This workshop follows one nanobody as it is changed, a mutation or two at a time, against a Stress-response A/B barrel domain-containing protein from Actinomycetes. Every structure and every effect on binding described here comes from a prediction model, not from a laboratory measurement.

Target sequence: MAIRHLVLRQYKDGVTPQQISELESRTRGLAEIPGILNVITGPNLGLVPRSDGFDNVTLIDLESPDTLRDFIAHPIHKETAALSSQLVERSIILDIALD

Starting nanobody, numbered straight along the chain: QVQLQESGGGLVQPGGSLRLSCAASGDISRIVSNGWYRQAPGHQRELVAVKLSSGFILYTESVKGRFTISRDNARKMVYLQMNSLKPEDTAVYYCNAIKDLPTPGYDDFEDYWGQGTQVTVSS

Structure prediction before any mutation:
């Protein structure tokens, strides 16, 4: 059962476009991890004014719920998460079945 | 648990230099990131520099080429060397550390903050 792992992020005050670009680049690099089907990350476009302050939307499609543990432990993810912990004020994580 | 204490702030002339120190006590073995932040009166706190345990370093644009973050694990110290100081660098500087707390199924991080040290660059 493939799943979509959705991460909503609000950046800390004072985070710059260059810092955001670095985090987005590393986030896209998560696609190299075995079991990742797709990675999409980008700014919340704000088309509807009900964003609760979230700045970024990231979608990571996983082959199965079991893939999540290996993904989280992978060195590429750990590096990205360490940078995220310095740039992100808060996040919400949601998971939905794709199939 | 980690405690952080900054030192090395002070009053300096424009163009001068200061070295801030951040002393850690406790277990630093799972620290994955160290950072320096600053906050001037009437402004939001901003990230100045980040050093990841991998060695990757990021600076905010306004300090690039002037400030250098470094870490000495044997002494449990993190430093910020600040050169070519400008009046706009005047702020309270805080050191930060992020510790990875291994939790199956998701990342669990713990933030540690110092109490801050004042840097004043006379105009």
């Amino acid at each position: 059962m493939a799943i979509r792992h959705l991460v909503l992020r609000q950046y800390k005050d004072g985070v710059t476009p260059q810092q955001i670009s670095e985090l987005e680049s590393r986030t896209r690099g998560l696609a190299e991890i075995p079991g990742i089907l797709n990675v999409i990350t980008g700014p919340n476009l704000g088309l509807v004014p009900r964003s609760d302050g979230f700045d970024n939307v990231t979608l990571i499609d996983l082959e199965s719920p079991d893939t999540l543990r290996d993904f989280i432990a992978h060195p590429i993810h750990k590096e990205t998460a360490a940078l995220s912990s310095q740039l992100v004020e808060r996040s919400i994580i949601l998971d939905i079945a794709l199939d | 648990q980690v405690q952080l204490q900054e030192s090395g702030g002070g009053l300096v002339q424009p163009g001068g230099s200061l070295r801030l120190s951040c002393a850690a006590s406790g277990d630093i073995s799972r620290i994955v990131s160290n950072g320096w932040y600053r906050q001037a009166p009437g402004h939001q706190r901003e990230l100045v520099a980040v050093k990841l345990s991998s060695g990757f370093i990021l600076y905010t644009e306004s300090v690039k080429g002037r400030f250098t973050i470094s870490r000495d694990n044997a002494r449990k110290m993190v430093y910020l060397q600040m050169n070519s100081l400008k009046p706009e660098d005047t702020a309270v500087y805080y050191c930060n550390a992020i510790k990875d707390l291994p939790t199956p199924g998701y990342d669990d991080f713990e933030d540690y903050w110092g109490q801050g040290t004042q840097v004043t660059v006379s105009s």

The starting design sits on the target's helices, with a foothold on a nearby loop. Its first binding loop places Val32 against the target's Ala82 and hydrogen-bonds Ser33 to Gln86. The second loop lays Leu52 on Glu79, Ala82 and Leu83, Phe56 on Glu22 and Arg26, and Leu58 on Gln19, while Ser54 hydrogen-bonds to Glu79. In the third loop, Asp100 and Asp107 form salt bridges with Lys78, Asn96 bonds to Gln86, Ile98 rests on Ser85 and Gln86, and Phe109 covers Ala81 and Ser85. From the framework, Tyr37 bonds to Lys12 and Gln86, and Gln44 touches Asp13. This design is the first baseline. Each round alters the current baseline, and only a round predicted to bind better replaces it.

What happens with L52K + Y106K, when Leu52 lies against Glu79, Ala82 and Leu83 and Tyr106 only grazes Ile72? The pair is expected to be a much weaker binder, so the baseline stays. The model finds no dependable placement for either lysine. A likely reason is that a charged side chain suits nonpolar Ala82 and Leu83 poorly, though the round cannot separate the two mutations.

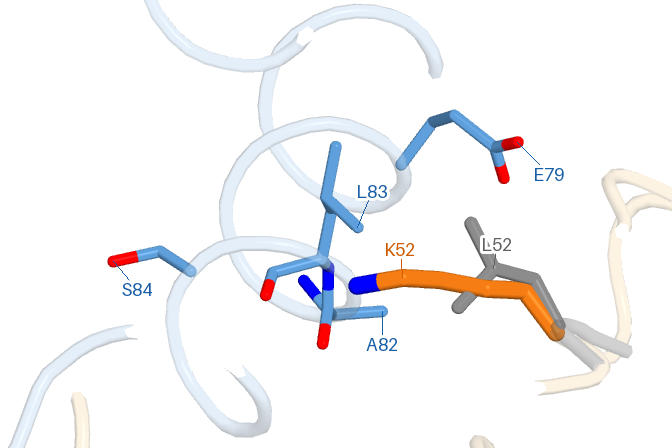
L52K beside the target's Glu79, Ala82 and Leu83, with the old side chain gray, the new one orange and target residues blue. Throughout, dashed lines are the polar contacts of just the one model drawn; the discussion ignores those that don't recur across predictions.

Could a lysine reach for the acidic Glu79? The round is G35S + S54K: Ser54 hydrogen-bonds to Glu79, and Gly35 lightly touches Gln86. The predicted effect is strongly negative, and the baseline is kept. Neither new residue settles reliably. Opposite charges should attract, so charge does not explain the loss; both new side chains are larger, which may matter.

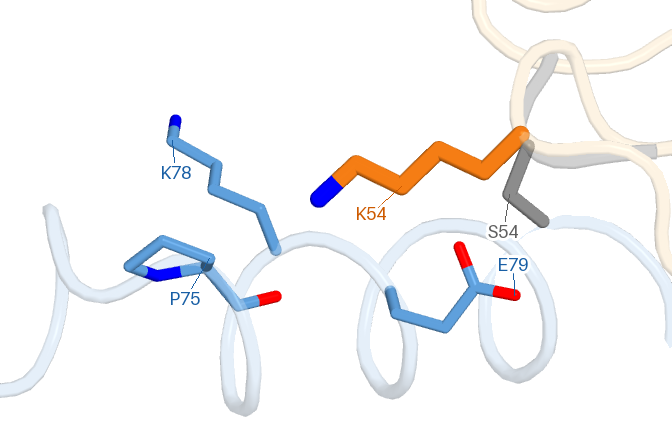
S54K near the target's Pro75, Lys78 and Glu79.

What does S33L do on its own, given that Ser33 both bonds to Gln86 and rests on it? It is predicted to weaken binding, by a plain margin rather than a drastic one, and is not carried forward. Leu33 gets no trustworthy position. Its side chain cannot form the hydrogen bond that serine makes, which may be a cost in this baseline.

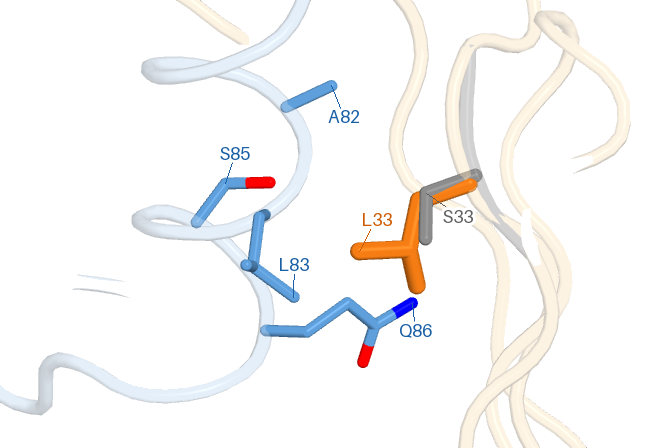
S33L near the target's Ala82, Leu83, Ser85 and Gln86.

If Leu52 must stay nonpolar, will a more flexible side chain serve? L52M tests this alone against the same Glu79, Ala82 and Leu83. Methionine is expected to make a much weaker binder, and leucine remains. The modelled contacts are not reliable enough to explain why. Since methionine is also nonpolar, that property alone does not seem to satisfy this spot.

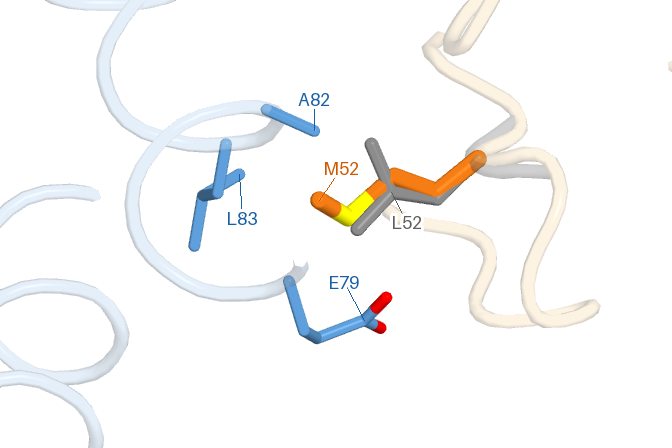
L52M near the target's Glu79, Ala82 and Leu83.

How does I98V + P102G fare? Ile98 rests on Ser85 and Gln86, whereas Pro102 has no steady contact with the target. Together they are predicted to strengthen binding, and both enter the baseline. Oddly, Val98 touches Ser85 and Gln86 more lightly than isoleucine did, and Gly102 still has no steady contact. The contacts do not explain the gain, and neither mutation can claim it.

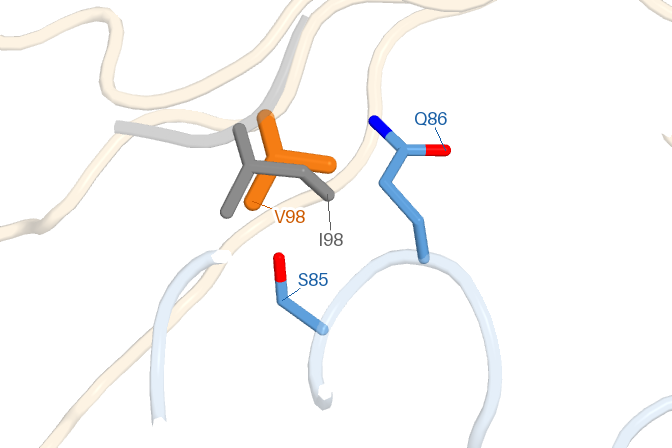
I98V near the target's Ser85 and Gln86.

Would arginine do better at position 54? In S54R + G105M, the serine again starts with its hydrogen bond to Glu79, and Gly105 just brushes Ile72. The combination is expected to be a far weaker binder; both mutations are dropped. No firm contacts emerge for Arg54 or Met105. Each replaces a small residue with a much bulkier one, so crowding is a possible reason.

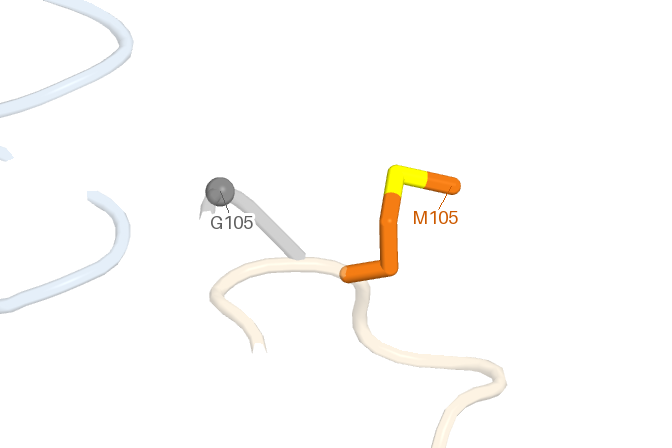
G105M, with no target residue close enough to be drawn.

What if two third-loop contacts change at once? N96H + F109I alters Asn96, which hydrogen-bonds to Gln86, and Phe109, which covers Ala81 and Ser85. The predicted effect is negative and large, leaving the baseline as it was. Neither His96 nor Ile109 is placed with confidence. Isoleucine is nonpolar but smaller than phenylalanine, so it may cover less of the helix; the histidine's share is unknown.

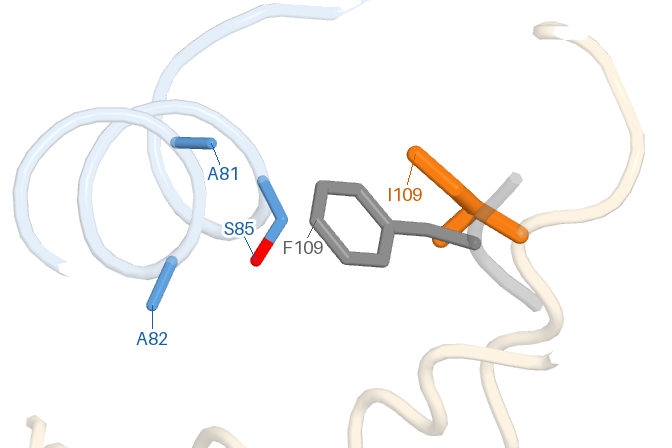
F109I near the target's Ala81, Ala82 and Ser85.

Does L52R + F109P offer another way to fill these positions? In the current baseline Leu52 rests on Ala82 and Leu83, and Phe109 on Ala81 and Ser85. This pair, too, is predicted to weaken binding greatly, and it is set aside. Arg52 and Pro109 have no reliable pose. A plausible reading is that a charge replaces one nonpolar contact while a smaller side chain replaces another.

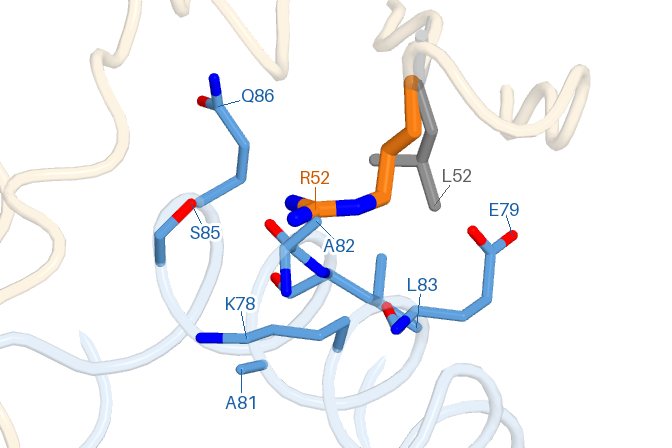
L52R near the target's Lys78, Glu79, Ala82 and Leu83.

How much does Leu58 matter? L58G removes its side chain, which lies against Gln19, and changes nothing else. The result is expected to be a much weaker binder, so Leu58 stays. Gly58 has no dependable contacts. With no side chain to offer, glycine probably cannot replace the leucine's coverage of the helix.

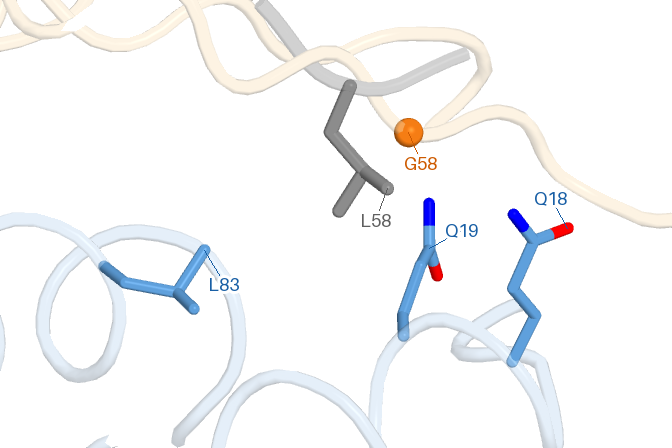
L58G near the target's Gln18, Gln19 and Leu83.

Can F56R + D107E work? Phe56 rests on Glu22 and Arg26; Asp107 hydrogen-bonds to His77 and forms a salt bridge with Lys78. Binding is predicted to weaken strongly, and the baseline holds. The model is unsure of both new residues. Arg56 brings a positive charge near Arg26, a possible source of repulsion. Glu107 keeps its predecessor's charge, but its effect cannot be judged separately.

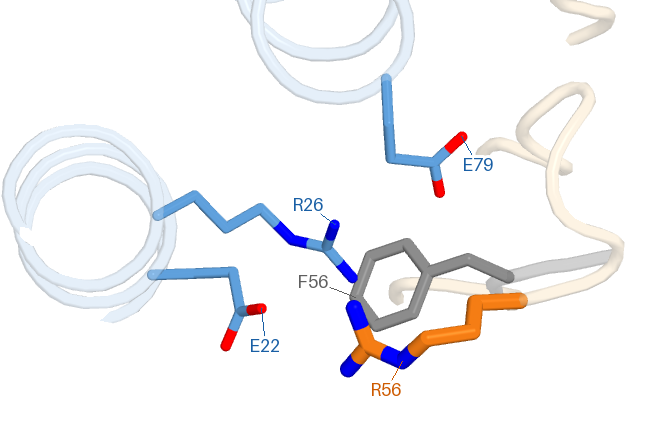
F56R near the target's Glu22, Arg26 and Glu79.

What if the charge at position 107 is reversed? V50T + D107R starts from Val50 resting on Gln86 and Asp107 bonded to His77 and Lys78. The predicted effect is strongly negative; neither mutation is kept. This time the contacts are clear. Thr50 still rests on Gln86, while Arg107 hydrogen-bonds to the backbone of Ile72 and lies against Lys78. Two positive charges side by side are a likely cost, though the round does not isolate it.

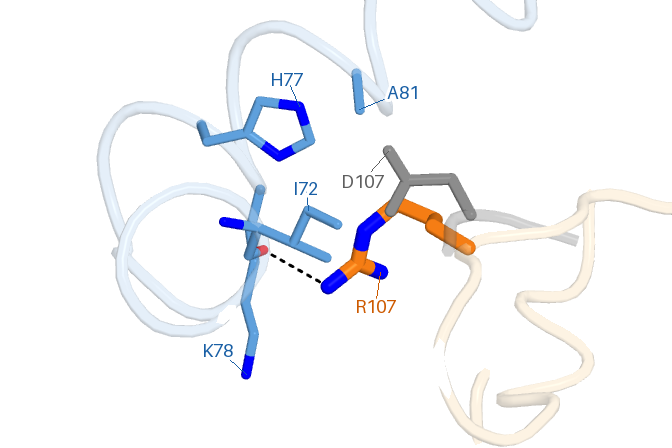
D107R near the target's Ile72, His77, Lys78 and Ala81.

Now a polarity swap: what does V32E + S54V do? Val32 rests on Ala82, and Ser54 hydrogen-bonds to Glu79. The double mutant is expected to bind far more weakly, and the baseline is unchanged. No steady contacts can be read for either residue. The chemistry seems mismatched twice: Glu32 brings charge to a nonpolar alanine, and Val54 has no polar side chain to offer Glu79.

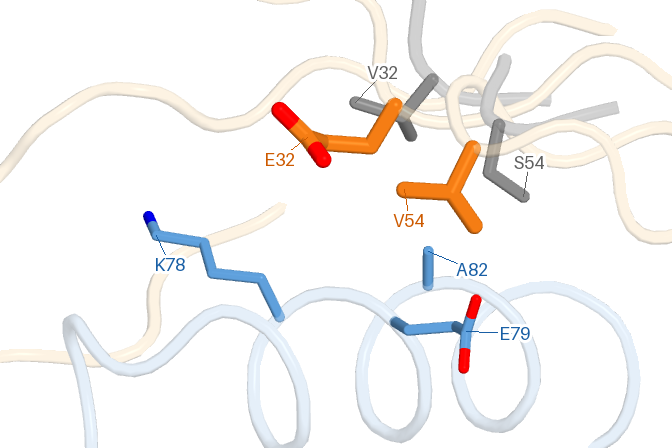
S54V and V32E near the target's Lys78, Glu79 and Ala82.

Can a residue with no steady target contact be put to use? D111Y replaces just such an aspartate. The mutation is predicted to strengthen binding, and Tyr111 joins the baseline. Its side chain hydrogen-bonds to the backbone of Ser85 and also lies against that residue, while Val98 now rests more firmly on Ser85. Tyrosine's larger, aromatic side chain probably supplies contact that aspartate did not.

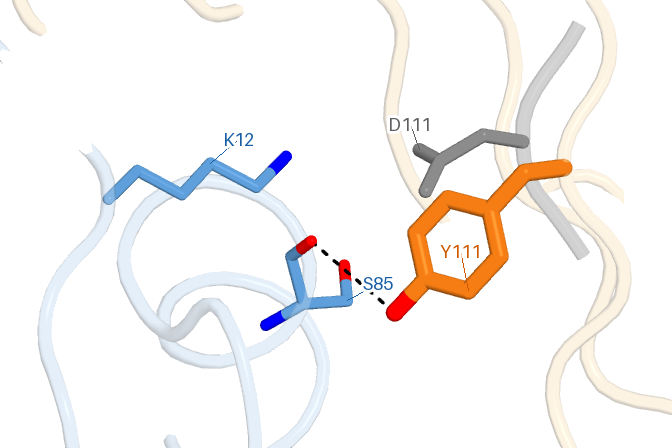
D111Y near the target's Lys12 and Ser85.

Is any aromatic ring good enough at position 56? F56Y + V98G alters Phe56, resting on Glu22 and Arg26, together with Val98, resting on Ser85. It is expected to be a much weaker binder, and both mutations are discarded. Neither has a reliable pose. Gly98 loses its side chain and Tyr56 gains a polar group; the first may cost contact, but the round cannot assign blame.

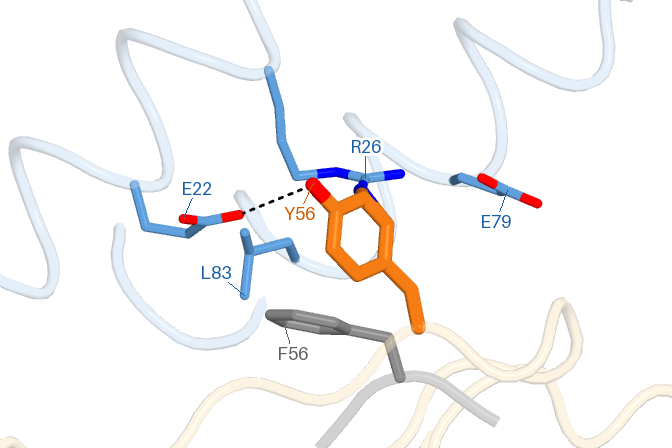
F56Y near the target's Glu22, Arg26, Glu79 and Leu83.

What about S33L in this newer baseline, paired with L58N? Ser33 now bonds to both Ser85 and Gln86, and Leu58 rests on Gln19. The predicted effect is negative by a wide margin, so neither is adopted. Leu33 does settle on Ala82, Leu83 and Gln86, and Ser53 and Ser54 gain hydrogen bonds to Glu79. Against that, Tyr37 loses its bond to the Gln86 backbone, Val50 leaves Gln86, and Leu52 leaves Ala82. Asn58, smaller and polar, only grazes Gln18 and Glu22, which may be part of the cost.

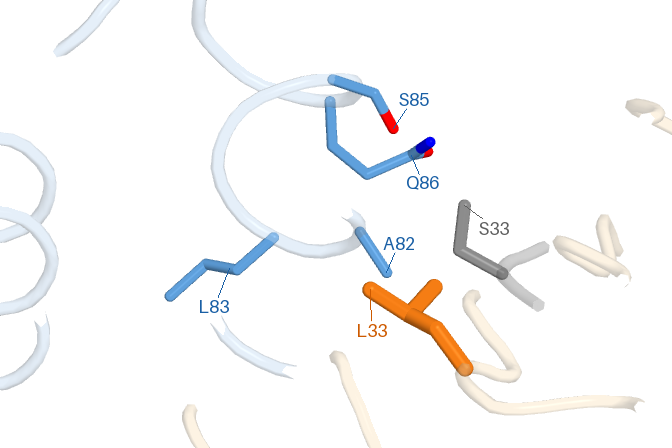
S33L near the target's Ala82, Leu83, Ser85 and Gln86.

Is an acid at position 100 enough, whatever its length? N34M + D100E changes Asn34, which lightly touches Gln86, and Asp100, which forms a salt bridge with Lys78. The pair is predicted to weaken binding severely, and the baseline remains. Met34 and Glu100 have no steady target contact, and contacts from Leu58, Val98 and Asp107 are lost as well. Glutamate has aspartate's charge but a longer side chain, so size may matter here too.

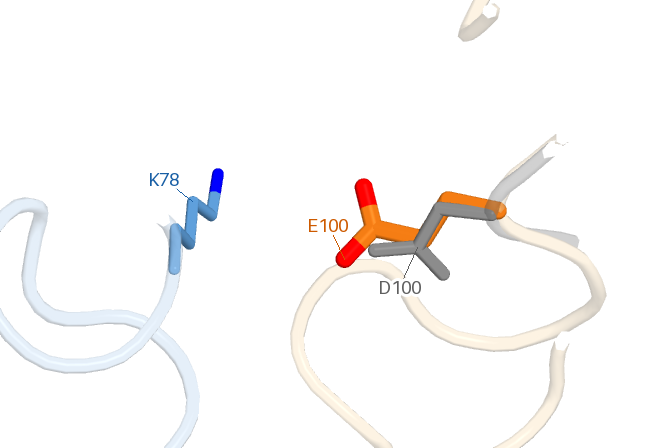
D100E near the target's Lys78.

What does S33L do beside a larger ring, in S33L + F56W? Ser33 bonds to Ser85 and Gln86, and Phe56 rests on Glu22 and Arg26. Together they are expected to make a stronger binder, and both become part of the baseline. Trp56 keeps the old contacts and adds Leu83, while Leu33 rests on Ala82 and Gln86. Ser53 gains hydrogen bonds to Glu79, although Tyr37, Val50 and Leu52 each give up a contact. The larger aromatic surface is a likely help, but the round does not separate it from Leu33.

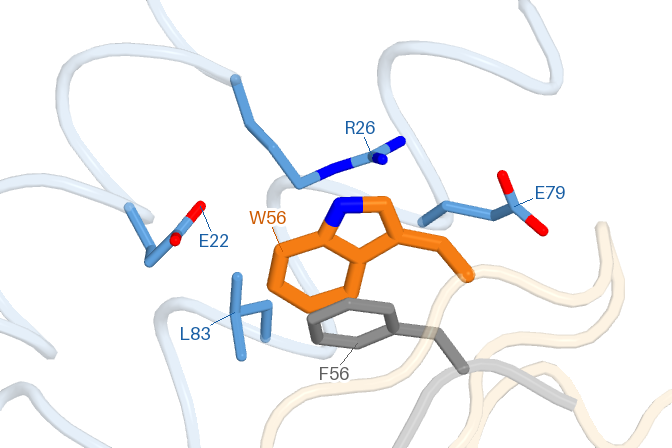
F56W near the target's Glu22, Arg26, Glu79 and Leu83.

That last baseline is the best design overall. It carries S33L, F56W, I98V, P102G and D111Y, and is predicted to bind far more strongly than the start.

Final sequence: QVQLQESGGGLVQPGGSLRLSCAASGDISRIVLNGWYRQAPGHQRELVAVKLSSGWILYTESVKGRFTISRDNARKMVYLQMNSLKPEDTAVYYCNAVKDLGTPGYDDFEYYWGQGTQVTVSS

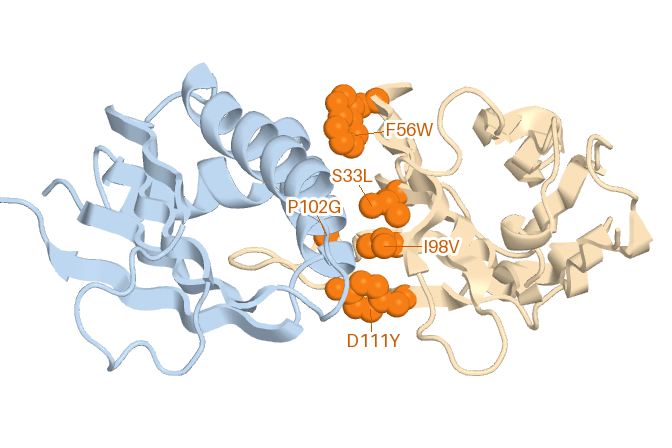
The whole final complex, with the target pale blue, the binder pale orange and the side chains that differ from the start shown as orange spheres.

What, then, does this target want from a binder? The predictions favor nonpolar side chains over the helix around Ala82 and Leu83. Leu52 is the most sensitive: methionine alone fails there, as do lysine and arginine in pairs. Leu58 also matters, since glycine alone is costly and asparagine fails in company. Val32 and Phe109 look worth keeping, though their replacements were only tried in pairs.

At position 56, near Glu22, Arg26 and Leu83, a large aromatic residue is favored. Tryptophan appears in the best design, while arginine and tyrosine appear only in losing pairs. Tyrosine at 111 has the clearest support of any gain, because it was tested alone.

Around Lys78, the predictions favor aspartate at 100 and 107; a positive charge at 107 looks unwise, and glutamate is no proven substitute at either. Near Glu79, a small serine at 54 is preferred to lysine, arginine or valine, all tested in pairs. Asn96 is best left bonding to Gln86.

Leucine at 33 depends on its surroundings: it weakens the starting design alone, yet belongs to the best one beside Trp56. Valine at 98 with glycine at 102 helps for reasons the contacts do not reveal. The broad advice is to keep the nonpolar contacts well filled, match charge at Lys78, and avoid placing charge on the nonpolar patch.